# Substitutions in a minibinder against an OsmC/Ohr family protein

The target is an OsmC/Ohr family protein from Bacilli.

Target sequence: MVKHIFNSKITWPGGRDAVGDIQTGVLQEKISIPASMDGPGLGTNPDEMLLGAASTCYTITLAALLERNQIDAVTFHVDSEATVSVEKGVFKYEKIIHSVYLKVAKGTDLEKTRRLALYAENSCMISRALQGNVVIEMKLKLEVE

Starting binder sequence: GLEEIAAKIREKEELAAAIERQIAAADPNDDDRLMDLHEEAGKTYNAIVFLKREYEEEARRLQ

Predicted complex (target, then binder):
Amino acid sequence: MVKHIFNSKITWPGGRDAVGDIQTGVLQEKISIPASMDGPGLGTNPDEMLLGAASTCYTITLAALLERNQIDAVTFHVDSEATVSVEKGVFKYEKIIHSVYLKVAKGTDLEKTRRLALYAENSCMISRALQGNVVIEMKLKLEVE
Amino acid sequence: GLEEIAAKIREKEELAAAIERQIAAADPNDDDRLMDLHEEAGKTYNAIVFLKREYEEEARRLQ
Repeated sequence: MVKHIFNSKITWPGGRDAVGDIQTGVLQEKISIPASMDGPGLGTNPDEMLLGAASTCYTITLAALLERNQIDAVTFHVDSEATVSVEKGVFKYEKIIHSVYLKVAKGTDLEKTRRLALYAENSCMISRALQGNVVIEMKLKLEVE
Repeated sequence: GLEEIAAKIREKEELAAAIERQIAAADPNDDDRLMDLHEEAGKTYNAIVFLKREYEEEARRLQ
């Protein structure tokens, strides 16, 4: 069994309304509580970082699956949305939706492409880490060149 | 009620565990089987999330 270790460092200069710094690999950004949650709204935040990890994992997984299956994606992008709810001061990360746009070469097996797009969502590492706690859905718009 | 929702949660959790055992036992090169198993797992996990939310709402109503 091979294990890989990743590291993160945060510097936090105050209380709730402070603006901190995160460094994780080459990612370096300001962090603070979102304005919509009555924070400074500067830099990024945990809601966006988790969403970014999920959308990155999904996109890489699908890209690899399409390549493995010789599907030529002429255009490929993913727009993702997270829903976070607040009830009696309790925040809950409720749902992630990946909206996938694929434009594929003429003659591509469209049914297989749809299956792979769904499989990427159900099998990628971050989706599997969230399964059972966060609703994860995928929407696909599939066009032929 | 709460007991009925909890029973449904346990049933779905057992189903998810069974699907996970099948994924672990599957031939890693059997793409069609793995895609089917992961699709069923995904549906099952989403159902668990919905049931747990239903449980929480019912518990609040009974407070």

Every structure and effect on binding described here comes from computation, not experiment.

## Trial 1: p.Leu34Lys + p.His38Tyr

With p.Leu34Lys + p.His38Tyr, both in helix 2, the design is a better predicted binder than the start. Tyr38 keeps histidine's contacts with target Tyr119, Ser123 and Arg128 and adds Asn122, suggesting that the larger ring fills this patch better. Leu34 only grazes target Tyr119, while Lys34 sits near the similarly charged target Arg68. Both substitutions enter the baseline, the best design so far.

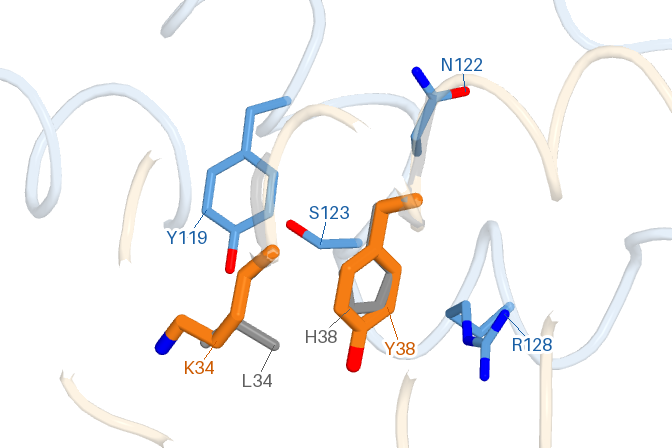
Binder p.Leu34Lys + p.His38Tyr, with old side chains gray, new ones orange, and target Tyr119, Asn122, Ser123 and Arg128 blue. Throughout, dashed lines are the polar contacts of just the one model drawn; a bond that most other predictions lack is treated as absent in the text.

## Trial 2: p.Asp32Ala + p.Tyr45Ser

The pair p.Asp32Ala + p.Tyr45Ser is predicted to be harmful. In helix 2, Ala32 loses aspartate's salt bridge and backbone hydrogen bond to target Arg115. Ser45 still touches target Gln131 but trades ring packing against Gly132 for a hydrogen bond to its backbone. Either loss could be responsible, and the baseline stays.

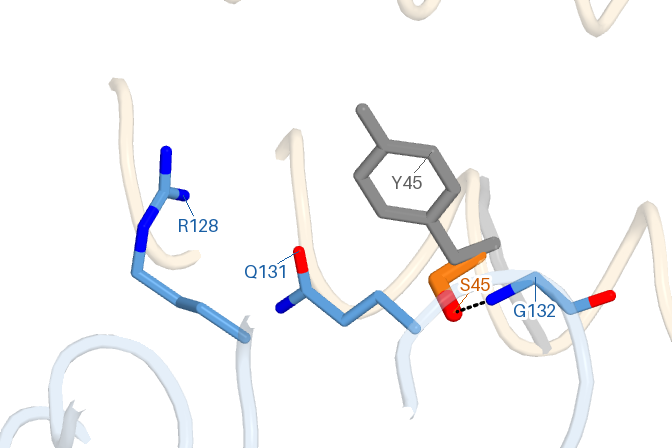
Binder p.Tyr45Ser with target Arg128, Gln131 and Gly132.

## Trial 3: p.Val49Ala

On its own, p.Val49Ala is predicted to be harmless, with no clear gain. The smaller helix 2 side chain keeps target Gly132 and Asn133 but loses Val135. New contacts may compensate: binder Ile48 meets target Gly132, and binder Lys52 hydrogen-bonds to target Gly132 and Asn133. The baseline keeps Val49.

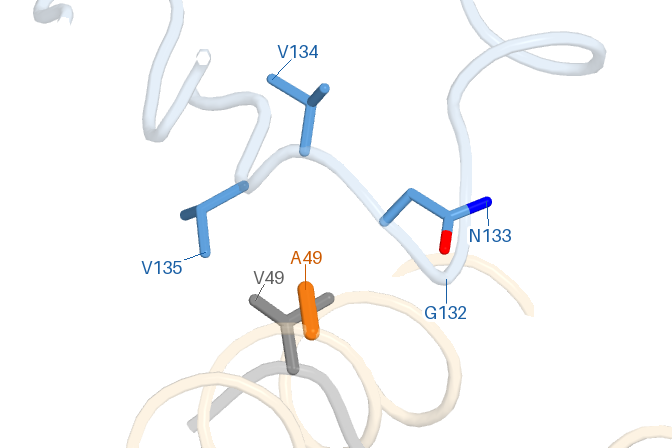
Binder p.Val49Ala with target Gly132, Asn133, Val134 and Val135.

## Trial 4: p.Arg53Trp

The p.Arg53Trp variant is predicted to bind more tightly. Arg53, in helix 2, forms a salt bridge with target Glu94 and hydrogen-bonds to its backbone. Tryptophan gives up both bonds but lies against target Glu94 and Val135. Covering nonpolar surface appears to be worth more here than pairing charges. Trp53 joins the baseline.

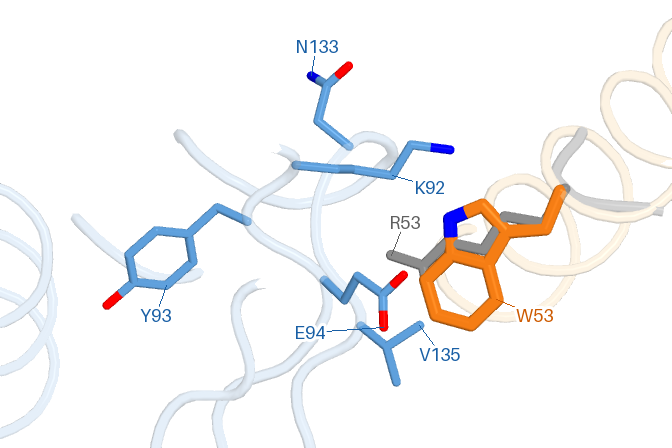
Binder p.Arg53Trp with target Lys92, Glu94 and Val135.

## Trial 5: p.Glu39Ile + p.Phe50Arg

Combining p.Glu39Ile + p.Phe50Arg in helix 2 gives a better predicted binder. Ile39 keeps glutamate's contact with target Leu118 and adds Tyr119, plausibly a better match for these hydrophobic neighbours. Arg50 rests against target Val135, as phenylalanine does, and gains a salt bridge to Glu137, despite the target's positive Lys95 nearby. Their separate contributions are unknown, and both are carried forward.

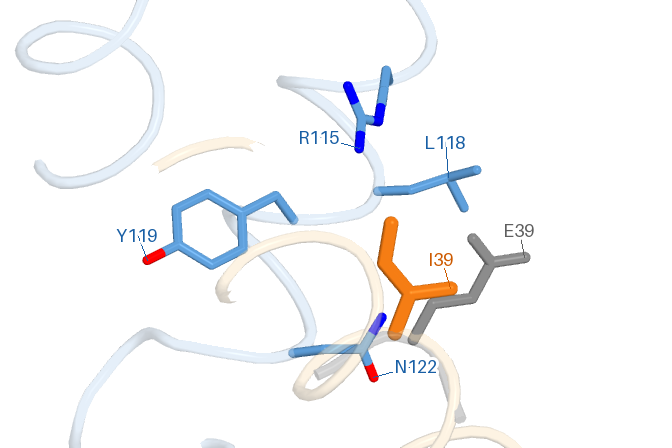
Binder p.Glu39Ile with target Arg115, Leu118, Tyr119 and Asn122.

## Trial 6: p.Tyr38Phe + p.Ala41Gly

Predicted binding is essentially unchanged by p.Tyr38Phe + p.Ala41Gly. Phe38 meets the same target residues as tyrosine, so the hydroxyl seems dispensable. Gly41, in helix 2, loses only alanine's glancing contact with target Arg128. Neither is adopted.

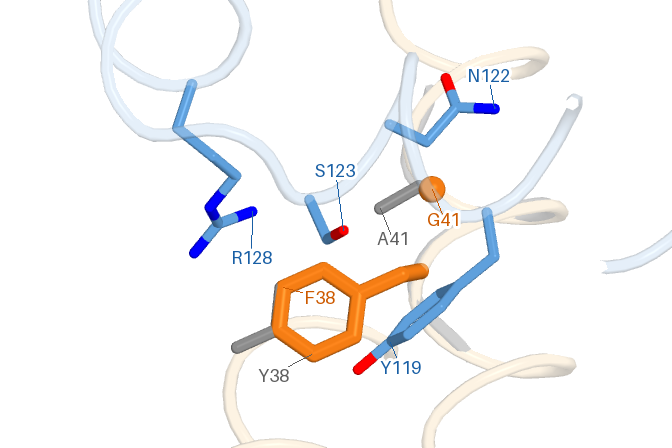
Binder p.Tyr38Phe + p.Ala41Gly with target Tyr119, Asn122, Ser123 and Arg128.

## Trial 7: p.Glu20Asp + p.Val49Ala

With p.Glu20Asp + p.Val49Ala, the design is predicted to bind far more weakly. Glu20 reaches from helix 1 to form a salt bridge with target Arg128, which the shorter aspartate fails to hold. Ala49 exchanges target Val135 for Val134. Since Ala49 is tolerated in trial 3, the lost bridge is the likelier cause. The baseline stands.

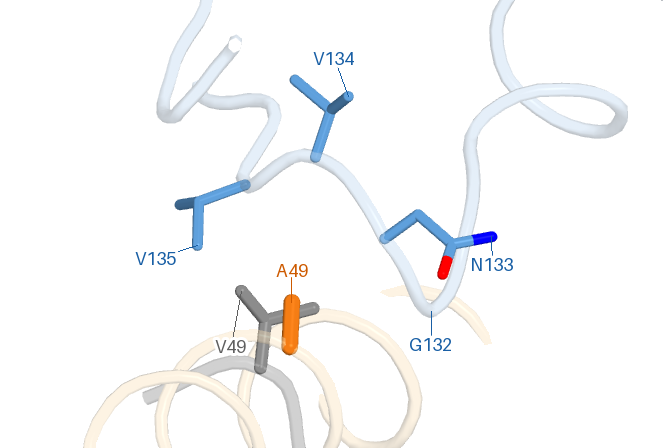
Binder p.Val49Ala beside target Gly132 through Val135.

## Trial 8: p.Tyr38Arg + p.Ile39Glu

The p.Tyr38Arg + p.Ile39Glu variant is a much poorer predicted binder. Arg38 loses the ring's contact with target Ser123 and brings a positive charge close to target Arg128. Glu39 retains target Leu118 but loses Tyr119. Repulsion and reduced packing may both contribute, and the pair is dropped.

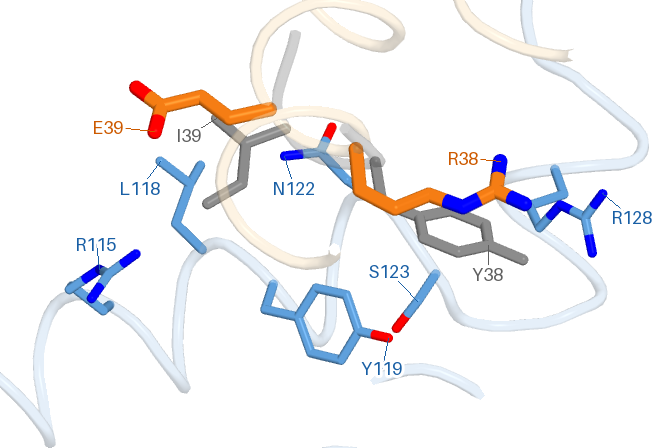
Binder p.Tyr38Arg + p.Ile39Glu with target Leu118, Tyr119, Ser123 and Arg128.

## Trial 9: p.Val49Leu + p.Glu56Arg

Together, p.Val49Leu + p.Glu56Arg are predicted to be harmful. Leu49 adds a contact with target Val134, but farther along helix 2, Arg56 replaces a salt bridge to target Lys92 with a pairing of like charges. Binder Arg50 and Trp53 also lose their packing against target Val135 and Glu94, respectively. The charge reversal is a plausible cause, though untested alone. Neither substitution is kept.

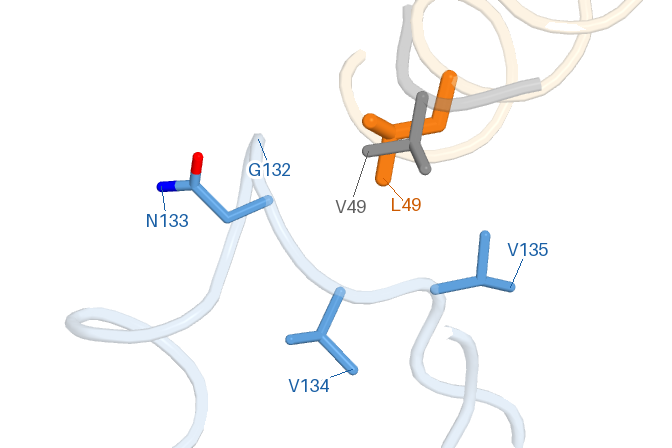
Binder p.Val49Leu with target Gly132 through Val135.

## Trial 10: p.Asn46Tyr + p.Trp53Arg

A design carrying p.Asn46Tyr + p.Trp53Arg is predicted to bind much more weakly. Asn46, in helix 2, hydrogen-bonds to the backbone of target Ile136. Tyrosine bonds to target Glu137 instead, and binder Arg50 loses its salt bridge to that residue. Arg53 regains its bonds to target Glu94 but leaves Val135 and lies near the positive Lys92. Reversing trial 4 probably explains part of the decline. The baseline is unchanged.

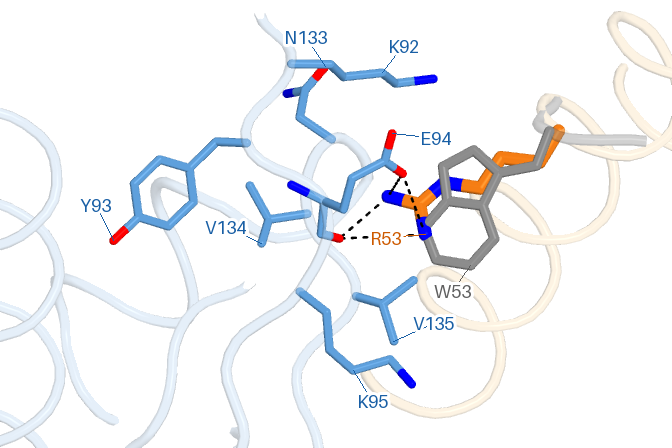
Binder p.Trp53Arg with target Lys92, Glu94, Lys95 and Val135.

## Trial 11: p.Lys34Leu + p.Tyr38Phe

The combination p.Lys34Leu + p.Tyr38Phe is predicted to be roughly neutral. Here either residue at binder position 34 merely brushes target Tyr119, and Phe38 again preserves the ring contacts. This suggests that the gain in trial 1 comes mainly from position 38. Lys34 and Tyr38 remain.

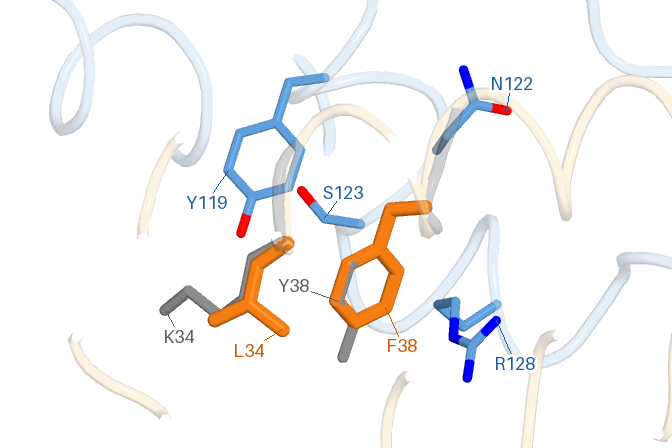
Binder p.Lys34Leu + p.Tyr38Phe with target Tyr119, Asn122, Ser123 and Arg128.

## Trial 12: p.Glu20Lys + p.Val49Ile

Introducing p.Glu20Lys + p.Val49Ile yields a far poorer predicted binder. Lys20 cannot replace the salt bridge to target Arg128 and finds no lasting partner. Ile49 keeps valine's contacts and adds target Val134, so the loss of Glu20 is again the likelier explanation. Both substitutions are discarded.

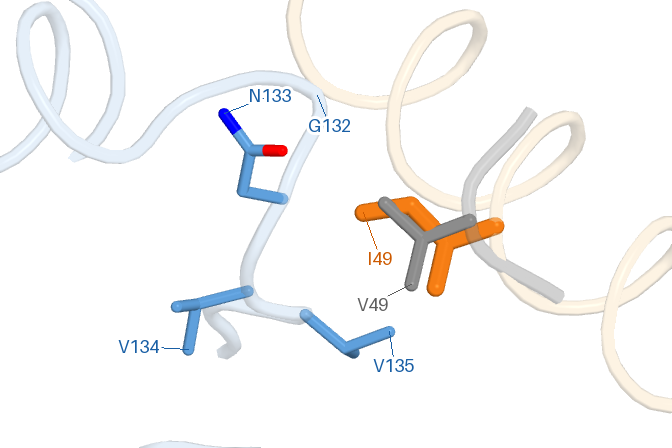
Binder p.Val49Ile with target Gly132 through Val135.

## Trial 13: p.Tyr45Leu + p.Asn46Gly

The pair p.Tyr45Leu + p.Asn46Gly is predicted to be very harmful. Like tyrosine, Leu45 lies against target Gln131 and Gly132. Gly46 loses the hydrogen bond to target Ile136 and most of the contact with Val135, and glycine may also loosen the helix. The contacts point toward position 46, although losing the ring at 45 could matter too. The baseline holds.

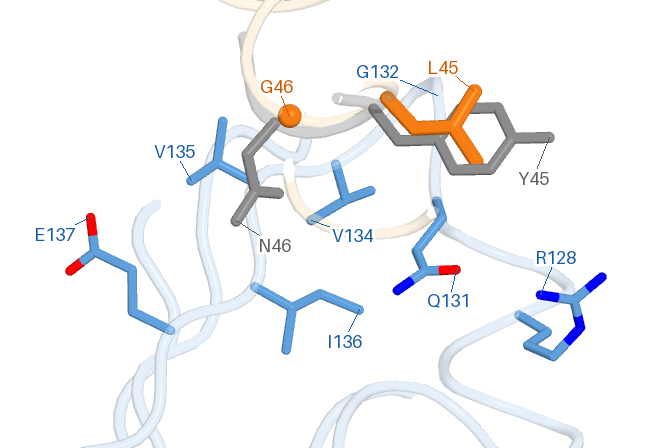
Binder p.Tyr45Leu + p.Asn46Gly with target Gln131, Gly132, Val135 and Ile136.

## Trial 14: p.Asp31Gln + p.Tyr45Thr

With p.Asp31Gln + p.Tyr45Thr, the design is predicted to bind more weakly. Neutral Gln31, in helix 2, loses aspartate's salt bridge to target Arg68. The smaller Thr45 keeps target Gln131 but no longer covers Gly132. The two effects cannot be separated, and neither substitution is retained.

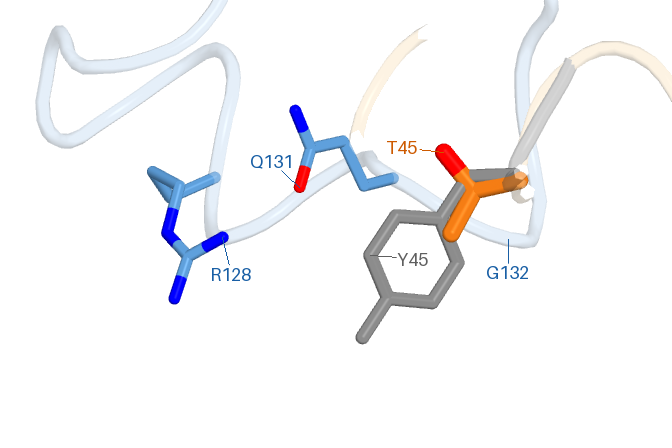
Binder p.Tyr45Thr with target Arg128, Gln131 and Gly132.

## Trial 15: p.Gly42Asn

The single substitution p.Gly42Asn makes a much poorer predicted binder. Gly42, in helix 2, only skims target Asn122 and Gln131. Asparagine presses against target Asn122 and hydrogen-bonds to Glu121 and the Ile136 backbone. These added contacts do not explain the result; perhaps a side chain here keeps the helix from seating closely. Gly42 stays.

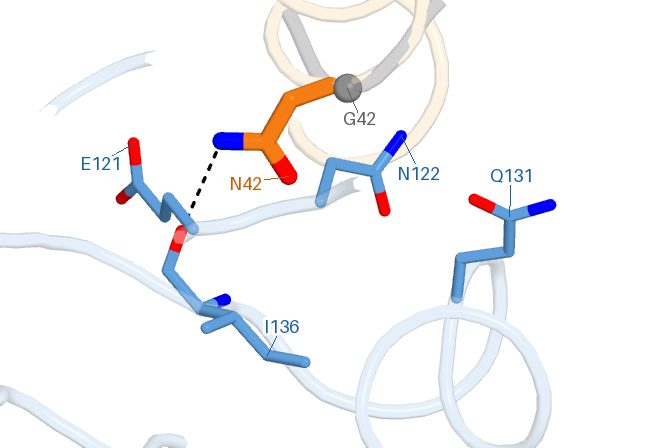
Binder p.Gly42Asn with target Glu121, Asn122, Gln131 and Ile136.

## Trial 16: p.Asp32Glu + p.Gly42Phe

The p.Asp32Glu + p.Gly42Phe variant is predicted to bind far more weakly. Glu32 preserves the salt bridge to target Arg115 but not the backbone hydrogen bond. Phe42 adds packing against target Glu121, Asn122 and Ile136. Alongside trial 15, this suggests little room at position 42 for polar or nonpolar bulk, though Glu32 may share the cost. The pair is not adopted.

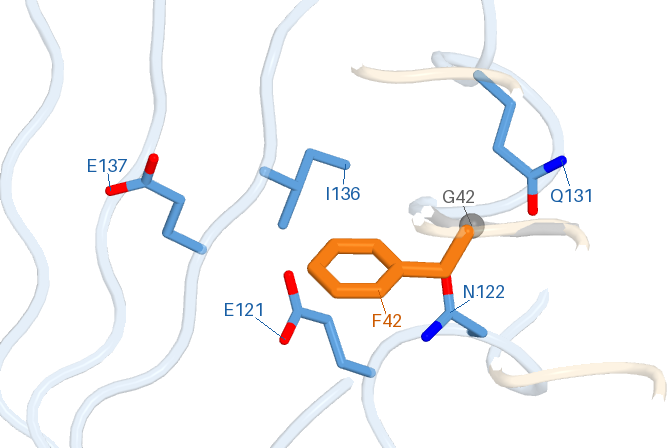
Binder p.Gly42Phe with target Glu121, Asn122, Gln131 and Ile136.

## Trial 17: p.Ala41Glu + p.Glu56Gln

In combination, p.Ala41Glu + p.Glu56Gln are predicted to be harmful. Glu41 turns a faint contact with target Arg128 into a salt bridge, while Gln56 reduces the bridge with target Lys92 to a hydrogen bond. The new bridge may add little because Arg128 already pairs with binder Glu20. As in trial 9, the decline accompanies the loss of negative charge at position 56. The baseline is retained.

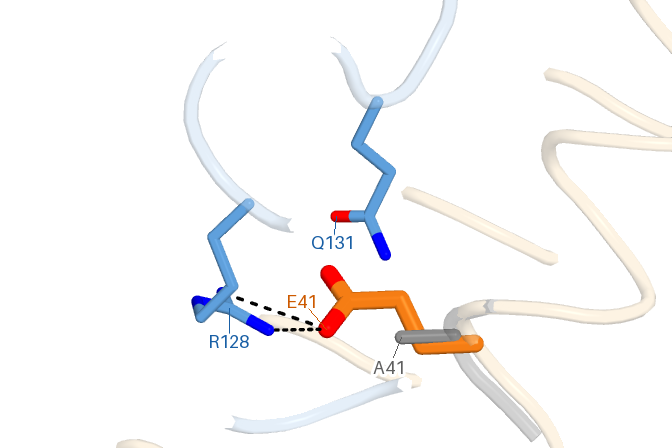
Binder p.Ala41Glu with target Arg128 and Gln131.

## Final design: p.Leu34Lys + p.His38Tyr + p.Glu39Ile + p.Phe50Arg + p.Arg53Trp

The best design carries the substitutions from trials 1, 4 and 5. It is a far better predicted binder than the start, and its interface is modelled with confidence.

Final binder sequence: GLEEIAAKIREKEELAAAIERQIAAADPNDDDRKMDLYIEAGKTYNAIVRLKWEYEEEARRLQ

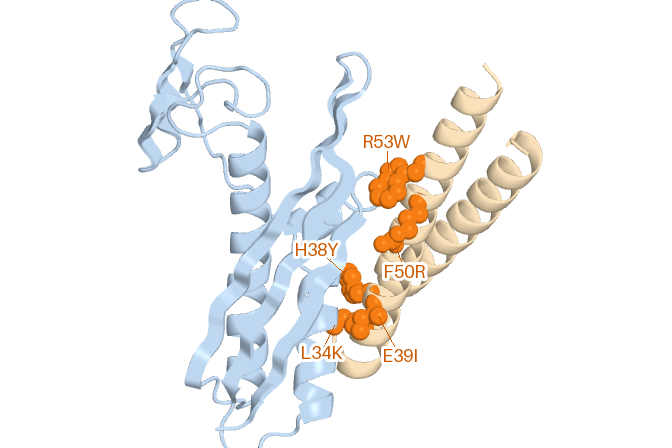
The whole final complex, with the target pale blue, the binder pale orange and the side chains that differ from the start as orange spheres.

## What this target wants from a binder

The predictions favor a helix with aromatic and hydrophobic side chains along its contact face. That means tyrosine or phenylalanine at binder position 38 against target Tyr119 and Asn122, and tryptophan at 53 over target Glu94 and Val135. Binder Ile39 and Arg50 are favored as a pair, meeting target Leu118 and Tyr119 at one end and Glu137 at the other. Position 42 does best as glycine. Paired substitutions also support keeping binder Tyr45 on the target's Gln131–Gly132 loop and binder Asn46 bonded to the backbone of target Ile136.

Around this core, the predictions favor acidic residues facing the target's positive charges. The evidence is strongest for binder Glu20 with target Arg128, where length appears to matter as well as charge, followed by Glu56 with target Lys92. It is less direct for binder Asp31 and Asp32, which pair with target Arg68 and Arg115. Binder Asp36 and Arg60 bridge to target Arg115 and Glu87 but are untested.

The binder tolerates leucine at 34, glycine at 41 and alanine at 49. The predictions argue against bulk at 42, positive charge at 20, 38 or 56, and giving up the acidic residues' salt bridges, even when new contacts form elsewhere.